The starting design was a 117-residue nanobody (VHH) directed at the bacterial ribonuclease VapC. Binding effects here are computational predictions, as are the structures, and nothing was measured experimentally.

Target sequence: MSIRYLVDTNILSEPTRPEPDPKVMQRLKHERHQIATASVVWHELLFGCQRLPLSRRRSQIEAYFQNLLQSGLLVLPYTQPAAEWHATERVRLTAMGQTPAFADGMIAATAFQHELVLVTRNVDDFTGFSGLQIENWFE

Starting design: QVQLQESGGGLVQPGGSLRLSCAASGFTSSIIMMRWYRQAPGEEREFVAFIRSEDGTSNYADSVKGRFTISRDNGKNTLYLQMNSLKPEDTAVYFCVAITKRLRSSWGQGTQVTVSS

This is the structural model for those sequences.
Amino acid sequence: MSIRYLVDTNILSEPTRPEPDPKVMQRLKHERHQIATASVVWHELLFGCQRLPLSRRRSQIEAYFQNLLQSGLLVLPYTQPAAEWHATERVRLTAMGQTPAFADGMIAATAFQHELVLVTRNVDDFTGFSGLQIENWFE
Amino acid sequence: QVQLQESGGGLVQPGGSLRLSCAASGFTSSIIMMRWYRQAPGEEREFVAFIRSEDGTSNYADSVKGRFTISRDNGKNTLYLQMNSLKPEDTAVYFCVAITKRLRSSWGQGTQVTVSS
């Protein structure tokens, strides 16, 4: 099976929530060997966790991240081709008054570079990017 | 392009062992991960094991953990699957898969493993 999906922070963090969405959990399980994420998403996950006070909850989230790495999750780098597409798209969108968040542009560029389906809860944050395939696993 | 050739399959009794090999050729420096999959008749392909090229991190499907070992011979660009304590439910065609840094998957043709009395 080939890699098909690039998953955003809100999708990968869903298992850490008190009542995870069962549709998201089912898709994560079924597609687990077709999933990659972006290095900036990994950054966001670690930042969000490390902001928490030391606690059982923080330790459980840290254990979950270790399990992600041990499951073979591919964390894709932000590359020169991604940066070139991202810069062009950022210029275009800025001229339209629609400057995207820089992190969202990095995620979009990584997905576009590898022809992956971007999986996110926040579809509207990404619809401005040209040629991006988007799914929302909460739906 | 990356090309893969599996070997080492065969007929073995329950409790026996086999060692599968997968020889990689072509642009093998682009490989970032290698995996084993298997497919029993009438079933979908099932993940067996992976190994990451960068650091050798590996893991296994629950059904084979503790019995199978994935490894790589860097000098020959060969992937191995050591299969011990084989069971009839391990009967399948085993496929080697290489994933490149451009996320292209290359598949071998498969090698048959049959575990039967």
């Amino acid at each position: 099976m080939s890699i098909r999906y690039l998953v955003d922070t809100n999708i990968l963090s869903e298992p850490t929530r008190p009542e995870p969405d069962p549709k998201v959990m089912q898709r994560l399980k079924h597609e687990r060997h077709q999933i990659a994420t972006a290095s900036v998403v990994w950054h966001e996950l670690l930042f969000g966790c490390q902001r928490l006070p030391l606690s059982r909850r923080r330790s459980q989230i840290e254990a979950y991240f270790q399990n992600l790495l041990q499951s073979g999750l591919l964390v894709l780098p932000y590359t020169q081709p991604a940066a070139e597409w991202h810069a062009t798209e950022r210029v275009r969108l800025t001229a339209m008054g629609q400057t995207p968040a820089f992190a969202d542009g990095m995620i979009a560029a990584t997905a576009f570079q590898h022809e992956l389906v971007l999986v996110t809860r926040n579809v509207d944050d990404f619809t401005g990017f040209s040629g991006l395939q988007i799914e929302n696993w909460f739906e | 392009q990356v090309q893969l050739q599996e070997s080492g399959g065969g007929l073995v009794q329950p409790g026996g062992s086999l060692r599968l090999s997968c020889a990689a050729s072509g642009f093998t420096s682009s490989i970032i991960m290698m995996r084993w999959y298997r497919q029993a008749p009438g079933e979908e392909r099932e993940f067996v094991a992976f190994i990451r090229s960068e650091d050798g991190t590996s893991n296994y499907a629950d059904s084979v953990k503790g019995r199978f070992t994935i490894s790589r011979d860097n000098g020959k660009n060969t992937l191995y699957l050591q299969m011990n304590s084989l069971k009839p439910e391990d009967t399948a065609v085993y496929f080697c898969v290489a994933i490149t840094k451009r996320l292209r998957s290359s598949w071998g043709q498969g090698t048959q493993v049959t575990v039967s009395s």

Residues are numbered sequentially along each chain, without an antibody numbering scheme. In CDR1, the nanobody's I32 and M33 lay against target L74, with M33 also reaching G72, while R35 hydrogen-bonded to the backbone of target H33. In CDR2, F50 covered target Q70, S71 and G72, and R52 and N59 hydrogen-bonded to the backbone of target L69 and Q70, respectively. In CDR3, L103 sat among target I3, L76, H114 and L116, and S105 met target S2. From the framework, F47 rested on target H33, and Y37 and W107 on target M1.

Every mutation was made in the nanobody and compared with the working design, meaning the best one up to that point.

## Round 1: R52→D

R52, in CDR2, hydrogen-bonded to the backbone of target L69. Replacing it with aspartate likely disfavored complex formation, and the starting design was kept. The variant could not be placed reliably on the target. Aspartate is much shorter than arginine and cannot donate a hydrogen bond to a backbone carbonyl, so it probably lost this link.

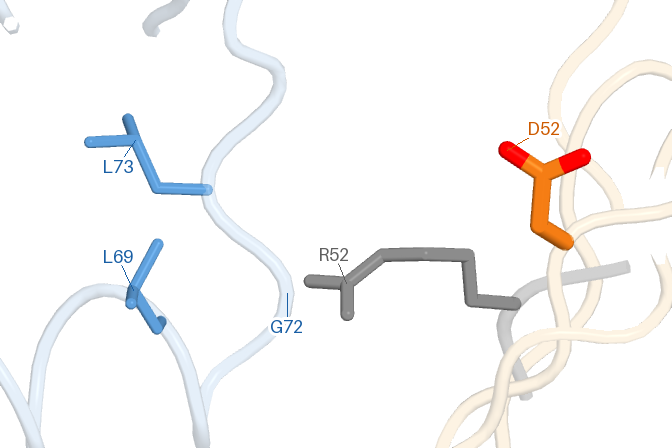
R52→D beside target L69, G72 and L73, with the old side chain in gray, the new one in orange and the target's residues in blue. Throughout, dashed lines are the polar contacts of just the one model drawn; some don't hold up in repeat predictions, and the text doesn't count them.

## Round 2: M33→I

The nanobody's M33, in CDR1, lay against target G72 and L74. The predicted outcome of M33→I was a large loss of binding, and methionine stayed. No dependable binding geometry emerged. Both side chains are hydrophobic, so shape may have been the problem: methionine is slender and flexible, whereas isoleucine branches next to the backbone.

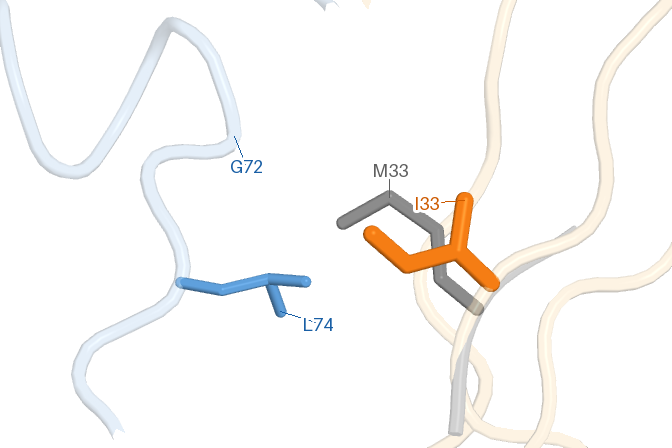
M33→I with target G72 and L74.

## Round 3: R52→H

Histidine was tried in place of R52 and its hydrogen bond to the target's L69 backbone. Following this mutation, the nanobody was predicted to bind less tightly, so R52 remained. The variant's position on the target was uncertain. Histidine can donate a hydrogen bond, but it is shorter and mostly uncharged, which suggests that arginine's reach or charge mattered.

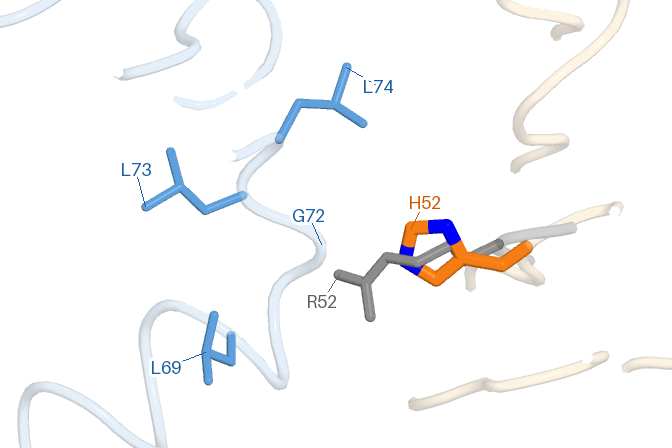
R52→H with target L69, G72, L73 and L74.

## Round 4: T57→V

T57, in CDR2, had no consistent contact with the target. The T57→V variant probably bound better, by prediction, and became the working design. V57 rested against target Q70, and R52 gained a hydrogen bond to the backbone of target L73. Valine has threonine's shape with a methyl in place of the hydroxyl. It may have suited the nonpolar part of the Q70 side chain and helped CDR2 settle against the target.

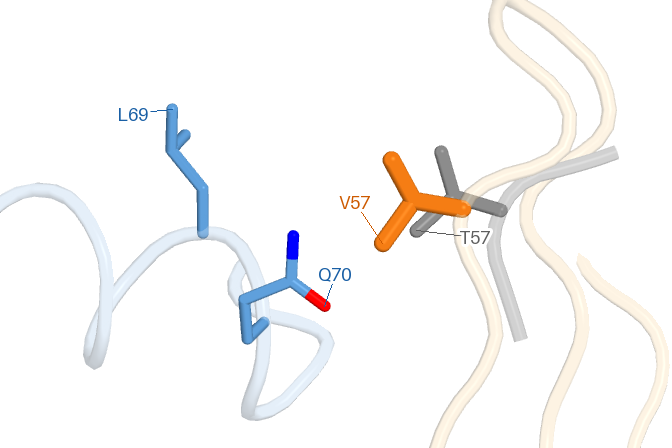
T57→V with target L69 and Q70.

## Round 5: S58→E

S58, also in CDR2, only grazed target Q70. The S58→E variant was predicted to lose affinity and was set aside. E58 made no lasting contact with the target, so the added charge found no partner. The loss of so light a contact does not fully explain the result.

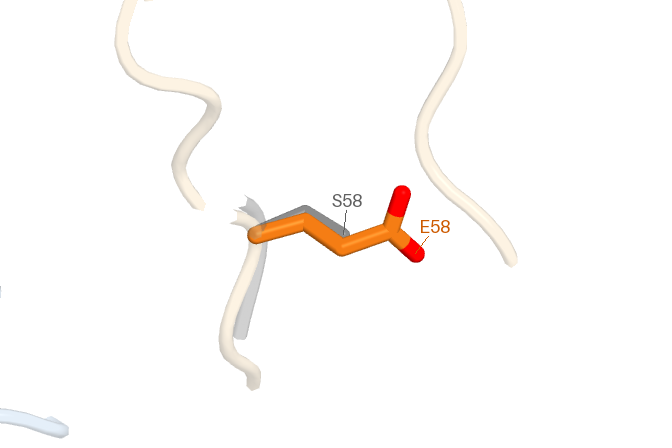
S58→E, with the old binder laid onto the new pose and no target residue close enough to be drawn.

## Round 6: I99→M

I99, in CDR3, made marginal contact with target I3. Changing it to methionine likely disfavored complex formation strongly, and isoleucine was retained. The modelling gave no trustworthy arrangement of the complex. The original contact seems too small to account for this, and I99 may instead have helped to shape CDR3.

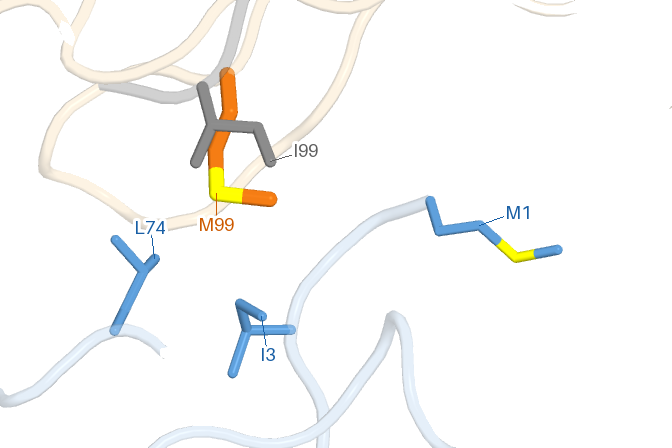
I99→M with target M1, I3 and L74.

## Round 7: R52→I

In the working design, R52 hydrogen-bonded to the backbone of both L69 and L73 on the target. The computed outcome of R52→I was a large loss of binding, and arginine was kept. The variant had no well-defined placement. Isoleucine's side chain cannot form hydrogen bonds, and together with the aspartate and histidine results this pointed to a need for a long donor here.

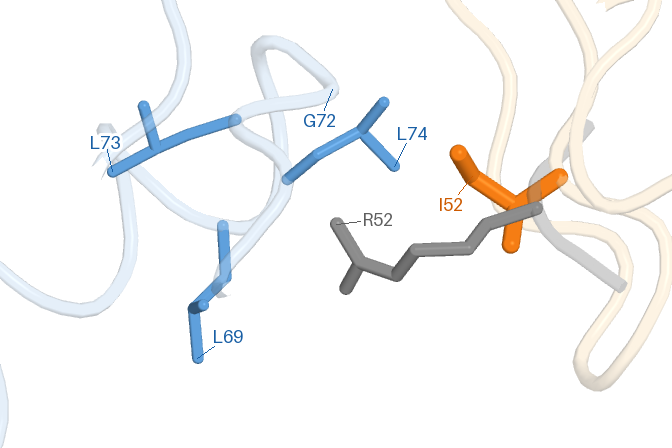
R52→I with target L69, G72, L73 and L74.

## Round 8: R35→K

R35 lay against target H33 and hydrogen-bonded to its backbone. Following R35→K, the nanobody was expected to bind less tightly, and the mutation was dropped.

K35 bonded to the backbone of target S71 instead, and the nanobody shifted. In the new position, its Y37 touched and hydrogen-bonded to target H33, and its E44 formed a salt bridge with target R32. However, F47 left target H33, and R52 lost its bonds to target L69 and L73. Positive charge alone was apparently not enough to hold the original position without arginine's longer, broader tip.

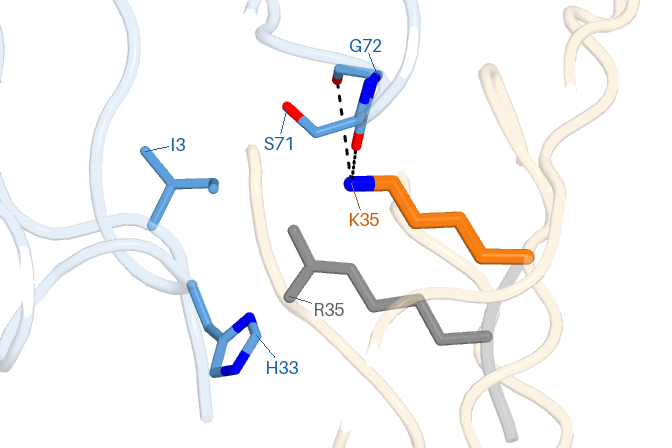
R35→K with target I3, H33, S71 and G72.

## Round 9: L103→P

L103, in CDR3, nestled among target I3, L76, H114 and L116. The L103→P variant was predicted to bind far worse and was not carried forward. It could not be positioned with any certainty. Proline probably could not reach into this largely hydrophobic patch, and its ring may also have distorted the loop.

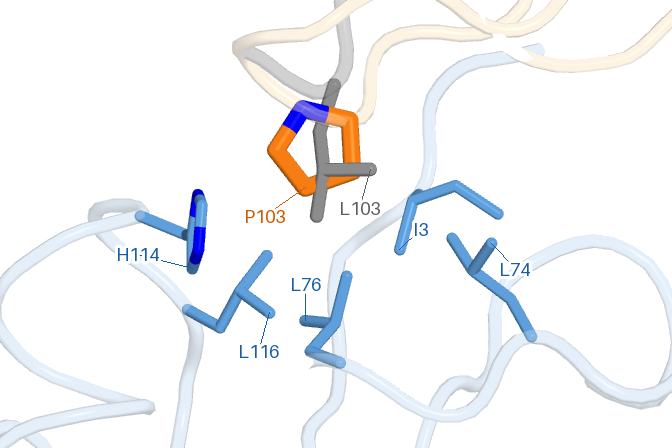
L103→P with target I3, L74, L76, H114 and L116.

## Round 10: L103→S

Serine was next substituted for L103, the residue in contact with target I3, L76, H114 and L116. This variant was predicted to lose much of its affinity, so leucine stayed. Again, no reliable complex was obtained. Serine lacks proline's backbone constraint, so the simplest reading of both results was that the patch needed leucine's hydrophobic bulk.

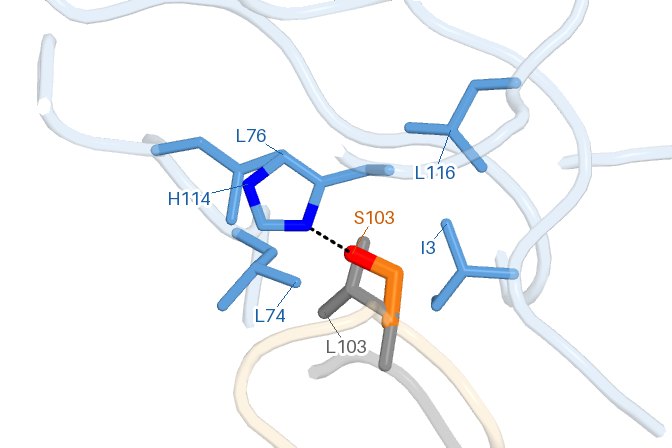
L103→S with target I3, L74, L76, H114 and L116.

## Round 11: N59→Q

N59, in CDR2, hydrogen-bonded to the backbone of target Q70. Lengthening it to glutamine likely disfavored complex formation by a wide margin, and the working design was unchanged. How the variant sat on the target was unresolved. Glutamine carries the same amide one carbon farther out, which may have been too long for the space beside the target's helix.

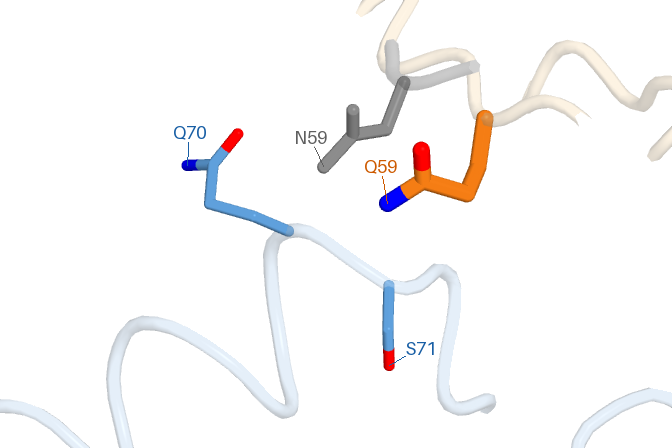
N59→Q with target Q70 and S71.

## Round 12: I99→T

I99, which just brushed target I3, was changed to threonine. The modelled outcome was a large loss of binding, and I99 was kept. No convincing binding mode was found. Threonine keeps the branching but is smaller and polar, while methionine had kept the hydrophobicity without the branching. The position may need both, although its contacts did not show why.

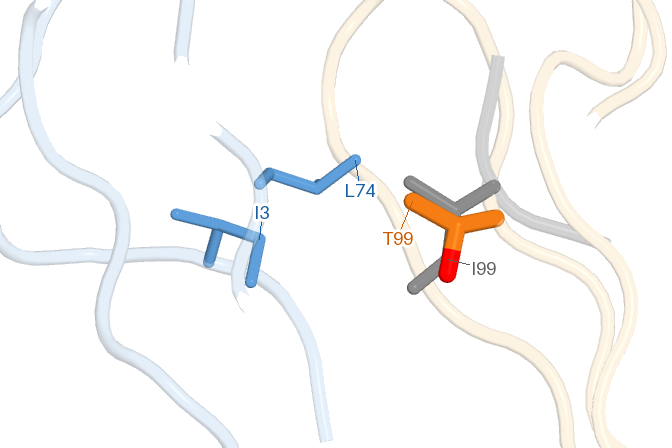
I99→T with target I3 and L74.

## Round 13: R35→H

Histidine replaced R35, which touched target H33 and bonded to its backbone. Following this mutation, the nanobody was predicted to bind far less tightly, and arginine remained. The variant found no clear seat on the target. Histidine was probably too short to reach the H33 backbone, or to make the alternative bond that lysine had found.

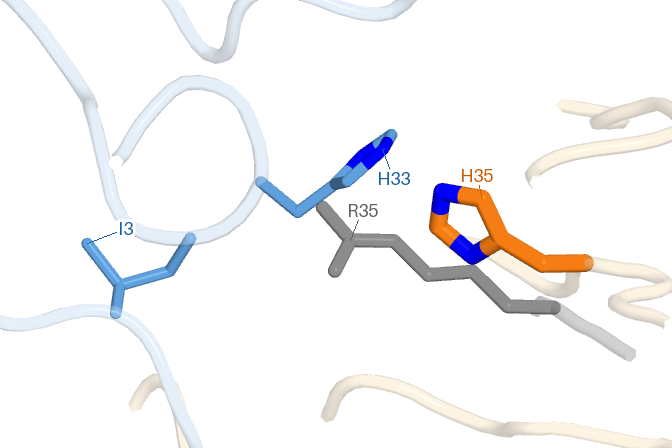
R35→H with target I3 and H33.

## Round 14: F50→L

F50, in CDR2, covered target Q70, S71 and G72. The F50→L variant probably bound better, according to the prediction, and became the working design, with V57 retained. L50 made only light contact with target H33, S71 and G72, while the nanobody's N59 came to rest against target S71. Removing the aromatic ring may have relieved crowding and let neighboring residues fit more closely.

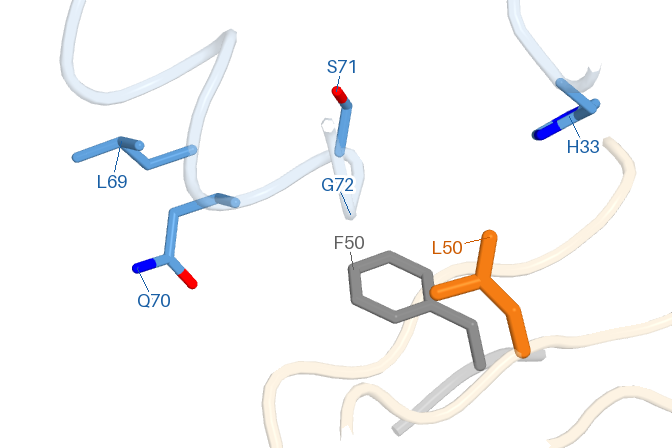
F50→L with target H33, L69, Q70, S71 and G72.

## Round 15: R35→S

By this point R35 hydrogen-bonded to the backbone of target M1 as well as H33, and still lay against H33. The R35→S variant was expected to lose a great deal of affinity and was discarded. S35 had no persistent contact with the target. Serine was presumably too short to span the gap, consistent with lysine, the longest substitute, having been the least damaging.

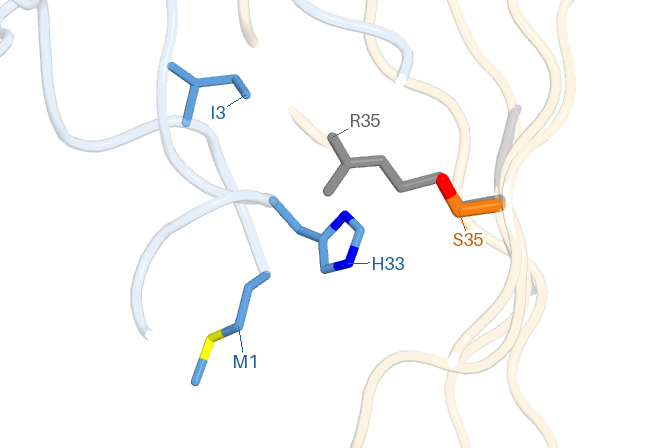
R35→S with target M1, I3 and H33.

## Round 16: S105→T

S105, in CDR3, touched target S2 only lightly in the working design. Changing it to threonine likely left complex formation about unaffected, and serine was kept. T105 made similarly light contact with S2. The hydroxyl was preserved, and the added methyl seemed neither to clash nor to find anything useful.

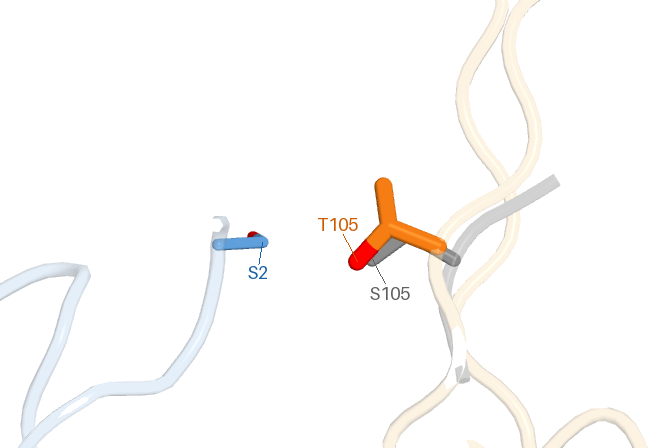
S105→T with target S2.

## Round 17: R102→L

R102, in CDR3, had a glancing contact with target H114. The predicted outcome of R102→L was a gain in binding, and it joined V57 and L50 in the working design. L102 touched H114 just as lightly, so the contacts did not explain the gain. An uncharged, less flexible side chain may simply have been better suited to the edge of the hydrophobic patch occupied by L103.

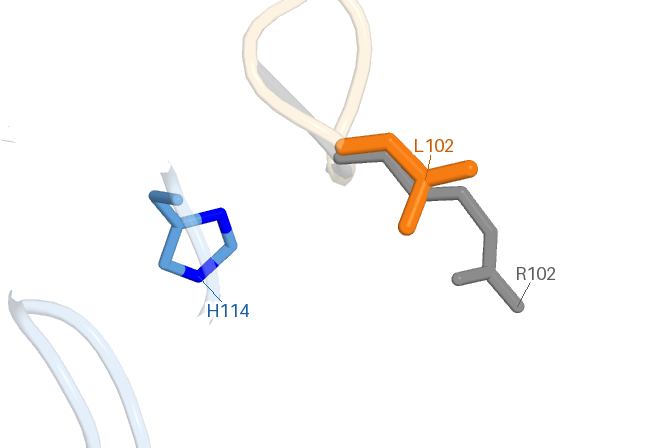
R102→L with target H114.

## Round 18: S105→T

With L102 in place, S105 hydrogen-bonded to target S2, and threonine was tried in this new setting. Following the mutation, the nanobody was predicted to bind about as tightly as the working design, which was retained. T105 only skimmed S2, while R35 and Y37 gained hydrogen bonds to the backbone of target M1. These changes may have offset each other.

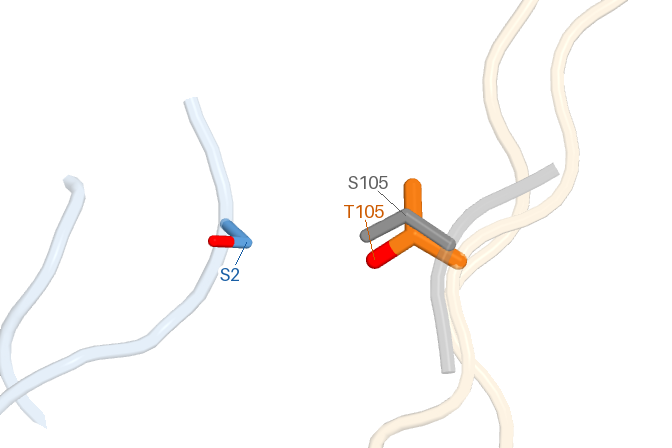
S105→T with target S2.

## The final design

The best design overall carried F50→L, T57→V and R102→L. It was predicted to bind far better than the starting design, and its modelled interface was of moderate confidence.

Final design: QVQLQESGGGLVQPGGSLRLSCAASGFTSSIIMMRWYRQAPGEEREFVALIRSEDGVSNYADSVKGRFTISRDNGKNTLYLQMNSLKPEDTAVYFCVAITKLLRSSWGQGTQVTVSS

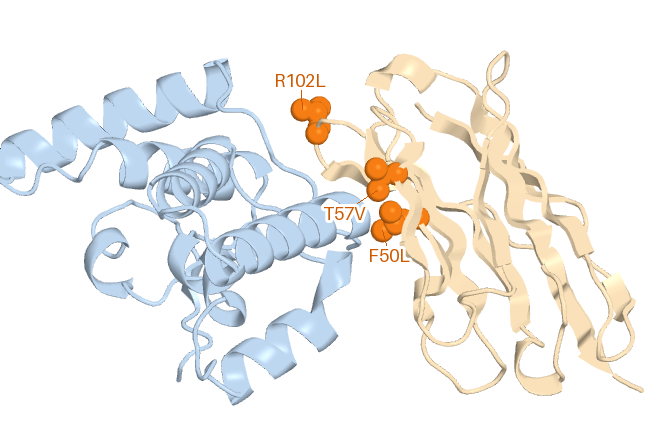
The whole final complex, with the target in pale blue, the binder in pale orange and the side chains that differ from the start as orange spheres.

## What this target wants from a binder

The predictions favor long hydrogen-bond donors directed at the target's backbone. The nanobody's R35 served target H33, and its R52 served target L69 and L73 while also lying against G72 and L74. Every replacement tried for either arginine was predicted to weaken binding, even lysine at position 35.

They also favor hydrophobic side chains of the right shape. Leucine at 103 suited the patch formed by target I3, L76, H114 and L116, and methionine at 33 suited target G72 and L74. Isoleucine was preferred at 99 despite its modest contact. I32 on target L74 and F47 on target H33 persisted in the final interface but were never varied.

Along target Q70 to G72, the predictions favor compact residues: leucine over phenylalanine at 50, valine over threonine at 57, and asparagine over glutamine at 59. Beside target H114, leucine was preferred to arginine at 102, while position 105 accepted serine or threonine. The changes they advise against are shortening either interface arginine, proline or serine at 103, isoleucine at 33, methionine or threonine at 99, and glutamate at 58.